User: How can a small protein grip exposed strand edges, where backbone groups need hydrogen-bond partners and greasy side chains lie beside charged ones? That is the problem posed by this bacterial metallo-beta-lactamase domain-containing protein.

The target sequence is: MLKVPHHGSSNNLEVDFFERITADHYVFSGDGEHGNPERESLEMLFKARGKAKFQIHLTYPIDEIDVARAADWKKEQVKEQKRKAAGSKKAPRPNWSPANQSLAAFFNAQKLAGGQKICISDPAKPHVIDLLDPLGY

The starting minibinder, of 81 residues, is: GRVLRRMRIEVLGHELPAAIELDDDDRVILVIDVNGRPIIIRRLGEHPPDSPEERERRIRREMESLLRAFFRRVPIIVFPQ

Modelled complex:
């Protein structure tokens, strides 16, 4: 099995991946508990696809994702601070700021090209993806 | 909806449970289970009323068309949790 980016984590994602393997629909199933989807992964997606038509689907409400992402961010920041104190040369991540780190702020700031859409699942019902090609009756 | 076929689909190296079903409008849909949440994949359109023989052919055609659209290209990428 090819190791593929999990949960939208940037550790394994590259702009090159999104340029090589294009889709009409990108479903990010991360609930934020492990920090996914990462904002950087979404930035790479938009950078790679530019004005191409595609849709992003979140399988959880964005506010719930960002609450979990913020908690995970703070937990990881503490680990990074401890590594720095123990001699790591990498700087710890900055404090969580909704403007700089949240998915909500990121998506709110996007100027979507025609045919681009951000679809957020309603937890009260199944999420529907309509393929663009109608049935030929 | 009524389940026509259960399957597992591979998306970017991960197997997900899925089923082909008839929805309440008698249309063929693909239902994919993503972390316990159903995602319904369908194609837009309506069908005219049909006879039993026409219905059987339509359902087969819709199933083939939906699977072809889903598996021949990568129209949908799912990033697991």
């Amino acid at each position: 099995m090819l190791k593929v980016p999990h949960h939208g984590s940037s550790n394994n994602l590259e702009v090159d991946f999104f340029e090589r393997i294009t889709a009409d629909h990108y479903v990010f199933s991360g609930d934020g508990e492990h920090g996914n989807p990462e904002r950087e992964s979404l930035e790479m997606l938009f950078k790679a696809r530019g004005k191409a038509k595609f849709q992003i689907h979140l399988t959880y409400p964005i506010d719930e994702i960002d609450v979990a992402r913020a908690a995970d961010w703070k937990k990881e920041q503490v680990k990074e601070q401890k590594r720095k104190a123990a001699g790591s040369k990498k700087a710890p991540r900055p404090n969580w700021s909704p403007a700089n780190q949240s998915l909500a702020a990121f998506f709110n700031a996007q100027k979507l090209a025609g045919g681009q859409k951000i679809c957020i699942s309603d937890p009260a019902k199944p999420h529907v993806i309509d393929l663009l090609d109608p049935l030929g009756y | 909806g009524r389940v026509l076929r259960r399957m597992r689909i591979e998306v970017l190296g991960h197997e997900l449970p899925a089923a082909i079903e008839l929805d309440d409008d008698d249309r063929v849909i693909l239902v994919i289970d993503v972390n316990g949440r159903p995602i319904i994949i369908r194609r837009l359109g309506e069908h005219p009323p049909d006879s039993p023989e026409e219905r059987e052919r339509r359902i087969r055609r819709e199933m083939e068309s939906l699977l072809r659209a889903f598996f021949r290209r990568v129209p949908i990428i799912v990033f697991p949790q």

Model: The starting design lays one strand along target His127 to Leu131 and another along target His25 to Ser29, with a helix near target Tyr137. All structures and binding effects here are computed, not measured. Each step edits the binder and is compared with the incumbent, the best design so far.

User: What does Arg37 to Trp do?

Model: It gives a much poorer predicted binder. Arg37, on the first of those strands, hydrogen-bonds to the backbone of target Thr59 and lies against target Tyr60 and Pro123. Trp keeps that packing but bonds to Tyr60 instead, while binder Asn35 and Gln81 lose hydrogen bonds. The rigid ring may disturb its neighbours.

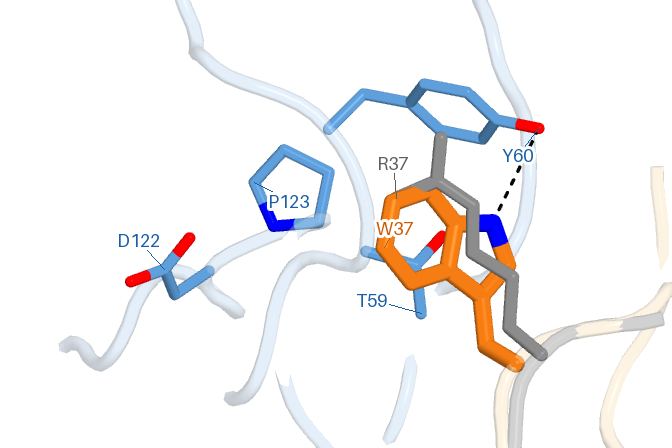
Arg37 to Trp near target Thr59, Tyr60 and Pro123, with the old side chain gray, the new one orange and target residues blue. The close-ups each come from a single predicted structure, whose polar contacts are dashed; the text goes by what most predictions agree on, which may be fewer bonds.

User: And Arg37 to Glu?

Model: The predicted effect is strongly negative. Glu makes no lasting target contact, and binder Asn35 again loses its bond to the backbone of target Ser29. A carboxylate probably offers little here, since it can neither donate Arg's hydrogen bond nor pack like a hydrocarbon.

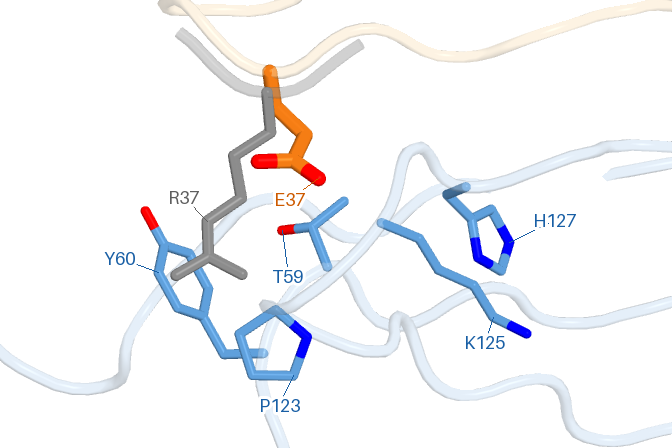
Arg37 to Glu, with target Thr59, Tyr60, Pro123, Lys125 and His127.

User: What about Arg37 to Leu, Arg43 to Asn and Glu62 to Asp together?

Model: This is a better predicted binder and becomes the incumbent. Leu37 rests against target Thr59. In the loop, Asn43 only grazes target Leu131 and Leu132, whereas Arg reached Leu131, Asp133 and Leu135. On the helix, Asp62 gives up Glu's contacts with target Leu135 and Tyr137. These mostly lost contacts do not explain the gain, and no single edit can take the credit.

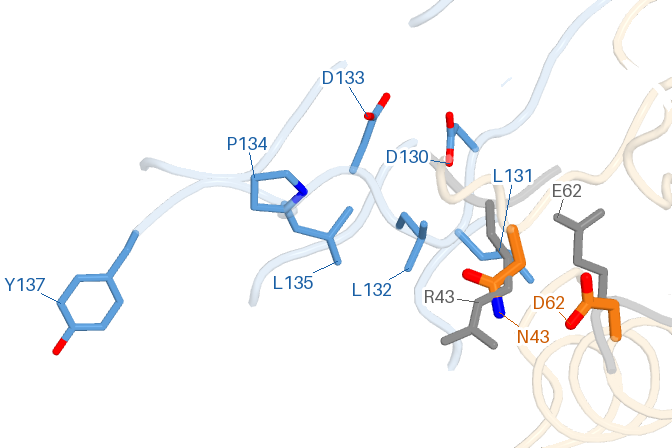
Arg43 to Asn and Glu62 to Asp, beside target Asp130 to Leu135 and Tyr137.

User: Does Arg42 to Lys change anything?

Model: It is expected to hurt. Lys keeps the strand's backbone bonds to target Ile129 and Leu131, but the salt bridge to target Asp130 disappears. Positive charge alone seems insufficient, perhaps because Arg's longer reach and flat guanidinium suit that carboxylate. Arg stays.

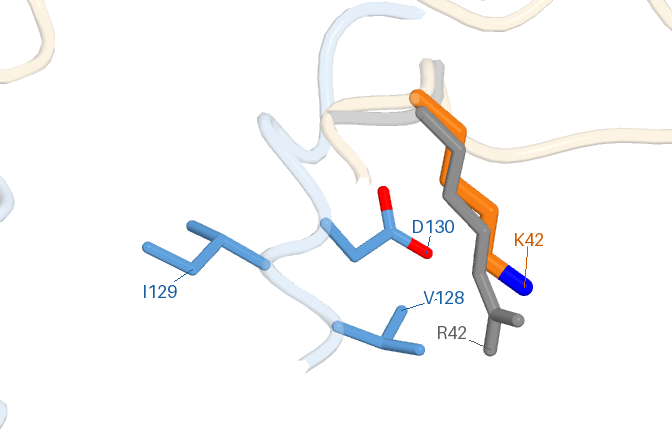
Arg42 to Lys, with target Val128, Ile129 and Asp130.

User: How does Ala69 to Leu fare?

Model: It is expected to hurt considerably. Ala69, on the helix, just brushes target Leu131, and Leu finds no stable contact. Binder Glu10 leaves target Met1, though contacts form elsewhere. The interface gives no clear explanation; the larger side chain may crowd the binder's own fold.

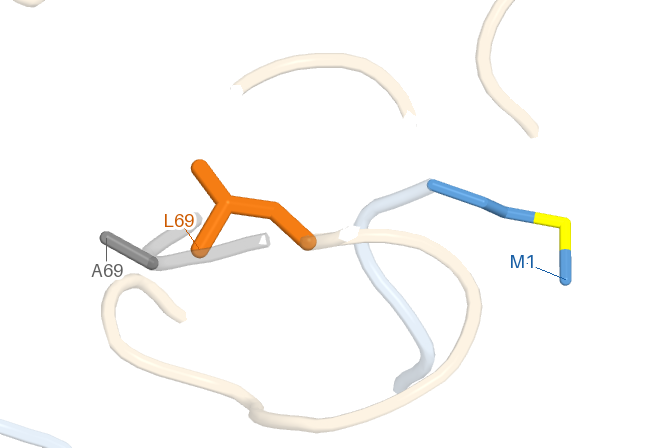
Ala69 to Leu, with target Met1 and the old binder overlaid on the new pose.

User: What happens with Asn35 to Gln?

Model: The predicted effect is positive, and this becomes the incumbent. Loop residue Asn35 has by now almost lost touch with target Ser29, while Gln hydrogen-bonds to it. The extra methylene plausibly brings the amide within reach. Binder Arg73 also gains packing against target Asp24, and binder Phe79 against target Leu13.

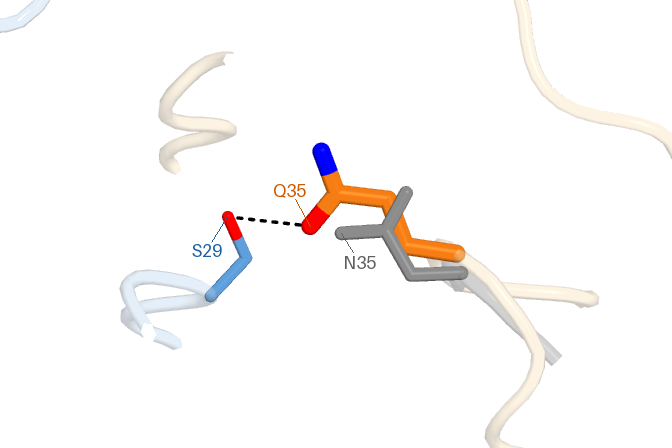
Asn35 to Gln, beside target Ser29.

User: And Leu66 to Tyr?

Model: That is a far poorer predicted binder. Leu66, on the helix, only skims target Leu131. Tyr reaches target Leu135, but the pose moves: binder Ile41 leaves target Ile129, and Pro75 replaces Arg73 as the backbone partner of target Asp24. The bulky ring may gain its contact at the expense of strand alignment.

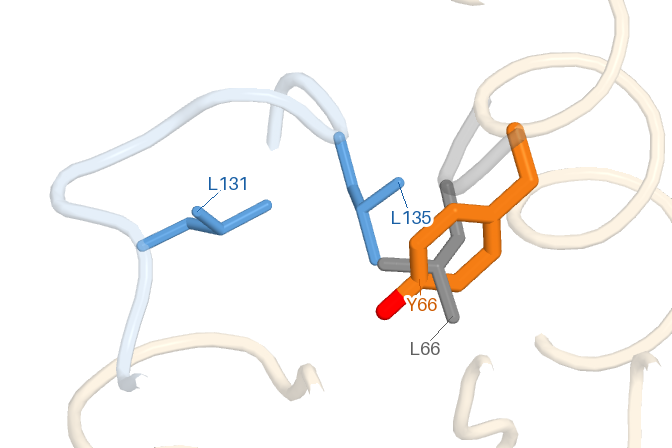
Leu66 to Tyr, with target Leu131 and Leu135.

User: What about combining Ile39 to Thr, Ile40 to Phe and Ile77 to Leu?

Model: The predicted effect is sharply negative, and no reliable pose emerges. In the incumbent, Ile39 contacts target Ile129, Ile40 covers target Pro126 and Val128, and Ile77 meets target Phe18 and Phe28. Both pairing strands thus lose isoleucine, which favors extended backbone and packs well, but the blame cannot be divided among the edits.

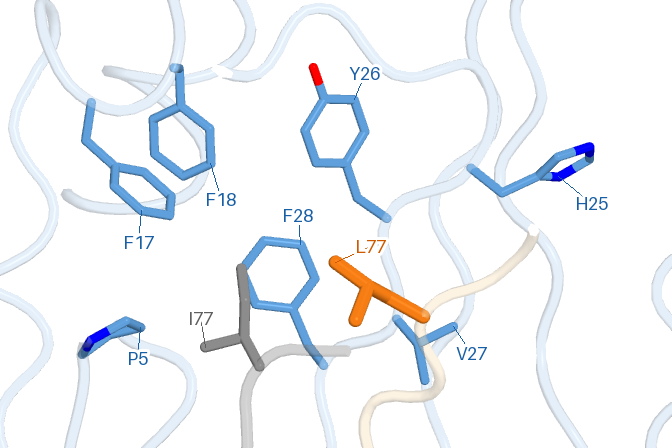
Ile77 to Leu, overlaid on the earlier pose near target Phe17, Phe18 and His25 to Phe28.

User: What does Phe70 to His do?

Model: It is expected to hurt badly, and the complex cannot be placed with confidence. Phe70, on the helix, has only marginal contact with target Leu131, too little to explain this. It may support the binder's hydrophobic core, a job for which polar His is less suited.

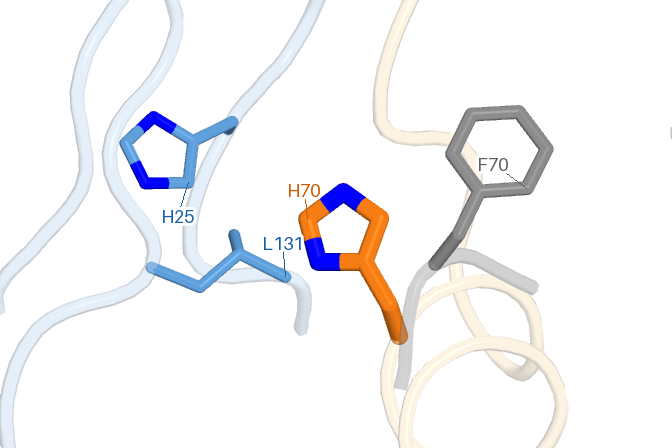
Phe70 to His, overlaid on the earlier pose with target His25 and Leu131.

User: How about Ile39 to Val alone?

Model: The result is a much poorer predicted binder. Val still packs against target Ile129, although binder Phe79 loses touch with target Leu13. Val suits strands too, so the likelier cost is looser packing without Ile's extra carbon. The contacts alone hardly account for so large an effect.

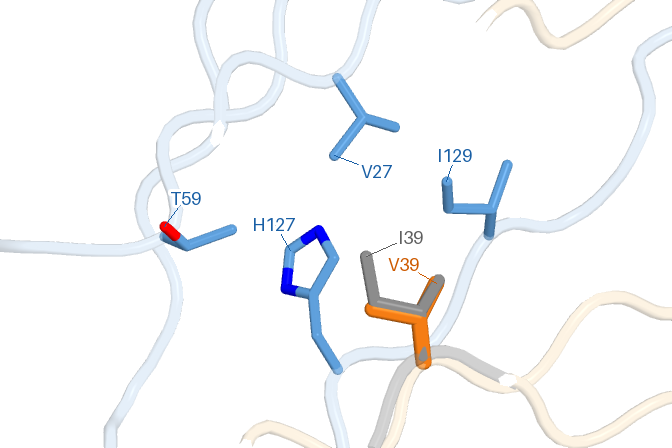
Ile39 to Val, with target Val27, Thr59, His127 and Ile129.

User: And Ile39 to Val alongside Gly45 to Ser and Phe79 to Ile?

Model: The predicted effect is heavily negative. Val39 still meets target Ile129, and Ser45, in the loop, packs against target Tyr137, which Gly scarcely reached. But Phe79 lay among target Leu13, Phe28, Gly30, Asn36 and Pro37, whereas Ile only grazes Ser29 and Asn36, and the pose shifts. Losing the ring may matter, though Val39 alone already carries a large predicted cost.

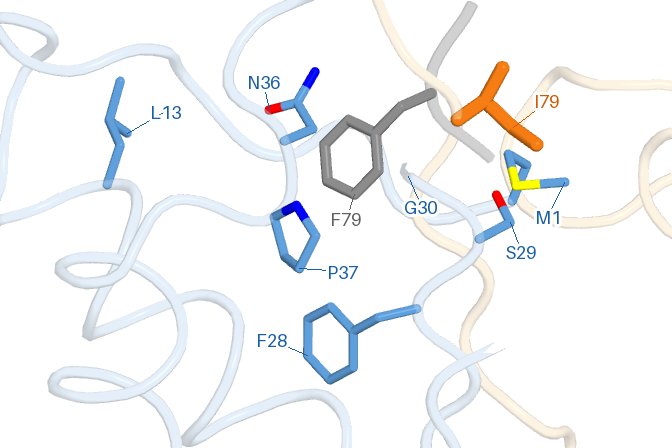
Phe79 to Ile, with target Leu13, Phe28 to Gly30, Asn36 and Pro37.

User: What follows from Arg61 to Gly?

Model: It gives a poorer predicted binder. Arg61's faint contact with target Tyr137 vanishes, binder Asp62 stops packing on that ring, and binder Leu44 loses its backbone bond to target Leu131. Gly is flexible and may loosen the helix that positions these neighbours.

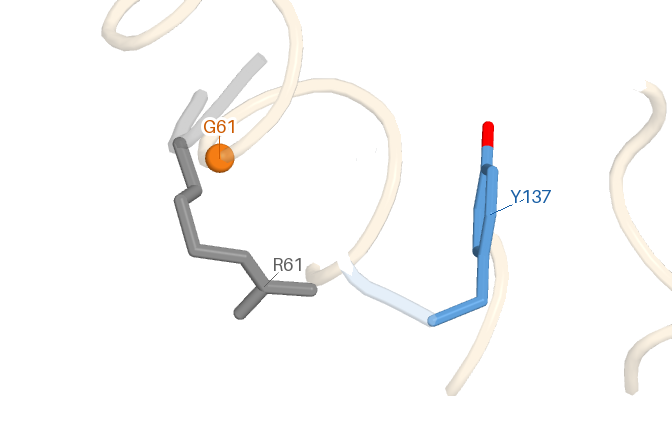
Arg61 to Gly, beside target Tyr137.

User: How does Ile40 to Leu compare?

Model: It is expected to hurt greatly. Leu retains the packing on target Pro126 and Val128 and the backbone bonds to target His127 and Ile129. Farther away, binder Asp62 loses packing on target Tyr137, and binder Gln81 its bond to target Tyr60. The local contacts offer no explanation, but Ile's branching next to the backbone may hold the strand better.

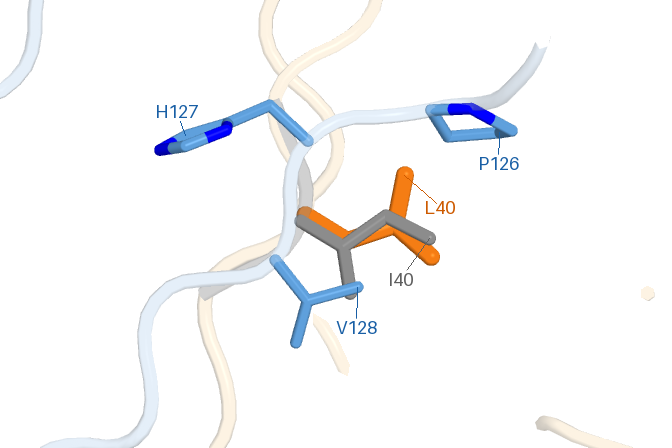
Ile40 to Leu, with target Pro126, His127 and Val128.

User: And Ile41 to Trp?

Model: That is a far poorer predicted binder, with no dependable pose. Ile41 sits mid-strand against target Ile129 and Leu131. An indole is probably too large to fit there while the backbones stay paired.

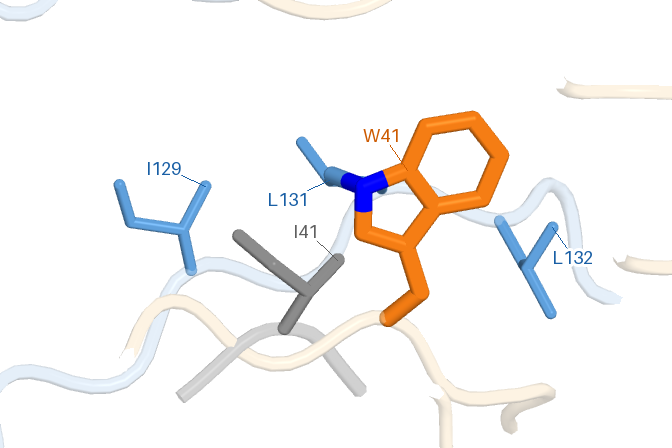
Ile41 to Trp, with target Ile129, Leu131 and Leu132.

User: What about Ile39 to Lys, Asp62 to Glu and Gln81 to Tyr?

Model: The predicted effect is strongly negative, and the binding arrangement becomes uncertain. In the incumbent, Ile39 packs on target Ile129, Asp62 now hydrogen-bonds to target Tyr137, and terminal Gln81 bonds to target His34 and Tyr60. Placing Lys's charge in a hydrophobic contact is a plausible cause, but this step cannot separate the edits.

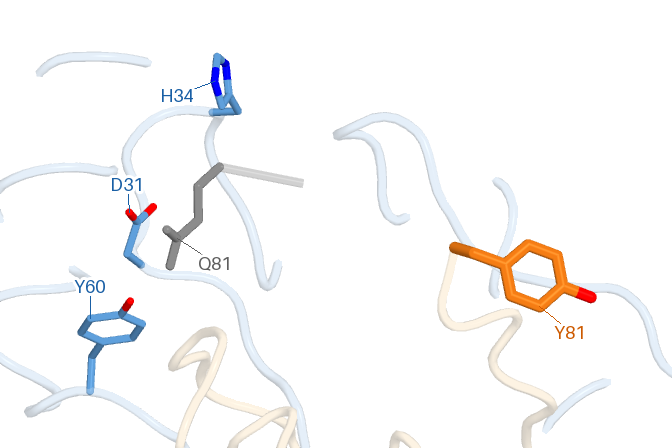
Gln81 to Tyr, overlaid on the earlier pose with target Asp31, His34 and Tyr60.

User: What does Arg73 to Glu do?

Model: It is expected to hurt substantially. Arg73, at the end of the helix, forms a salt bridge with target Asp24. Glu keeps the backbone bonds to target Asp24 and His25 but puts negative charge near target Asp24 and Asp133. That repulsion probably outweighs the new contacts, including a salt bridge from binder Arg72 to Asp133.

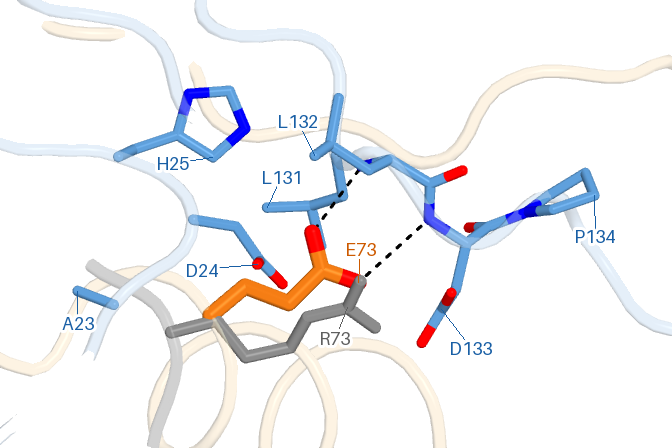
Arg73 to Glu, with target Ala23 to His25 and Leu131 to Pro134.

User: And Pro75 to Ala?

Model: This is a better predicted binder and becomes the incumbent. On the strand, Pro75 packs against target Ile21, Ala23 and Tyr26 and pairs with the backbone of target Val27. Ala keeps only the Tyr26 packing but adds backbone pairing with target His25. Proline has no amide hydrogen to donate, so supplying one plausibly completes the strand pairing.

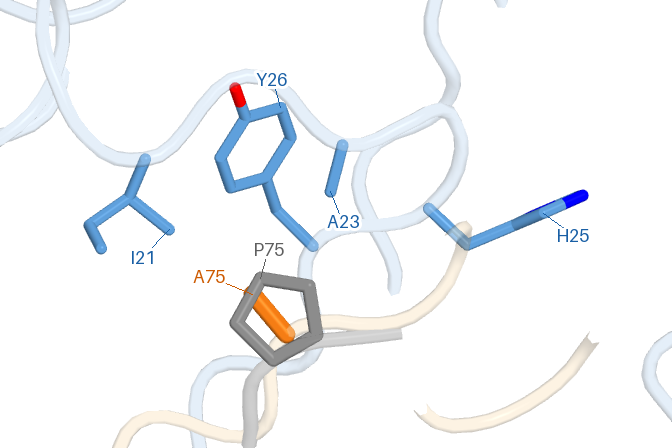
Pro75 to Ala, with target Ile21, Ala23, His25 and Tyr26.

User: Which design is best overall, and what does this target want?

Model: The best carries Asn35 to Gln, Arg37 to Leu, Arg43 to Asn, Glu62 to Asp and Pro75 to Ala. It is a far better predicted binder than the start, with a confidently modelled interface.

Its sequence is: GRVLRRMRIEVLGHELPAAIELDDDDRVILVIDVQGLPIIIRNLGEHPPDSPEERERRIRRDMESLLRAFFRRVAIIVFPQ

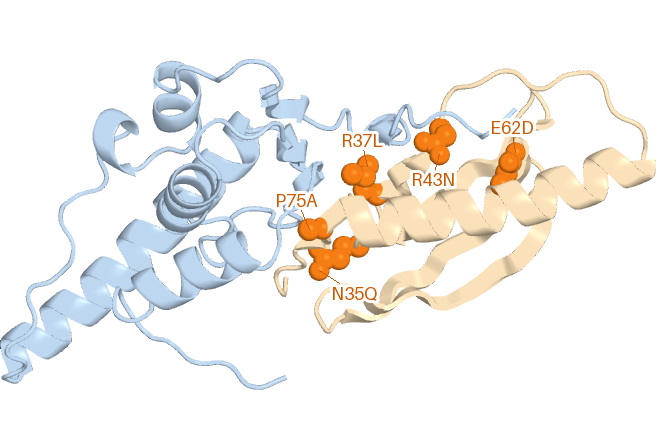
The final complex, with the target pale blue, the binder pale orange and side chains that differ from the start as orange spheres.

The predictions favor backbone pairing along both target edges, His127 to Leu131 and Asp24 to Ser29. For the first, they favor Ile at binder positions 39, 40 and 41, against target Val27, Pro126, Val128, Ile129 and Leu131. For the second, they favor a backbone donor such as Ala75. Binder Ile77 and Phe79 cover the area around target Phe28, though neither is edited alone.

Around these strands, they favor binder Arg42 facing target Asp130, Arg73 facing target Asp24 and Asp133, and Gln35 reaching target Ser29. Leu37 suits the spot by target Thr59, with support only from a combined step.

They disfavor Glu at binder position 37 or 73, Trp at 37 or 41, and even the mild swaps to Val39, Leu40 or Lys42. On the binder's helix, they argue against extra bulk at 66 or 69, His at 70 and Gly at 61, even though the original residues there have little contact with the target.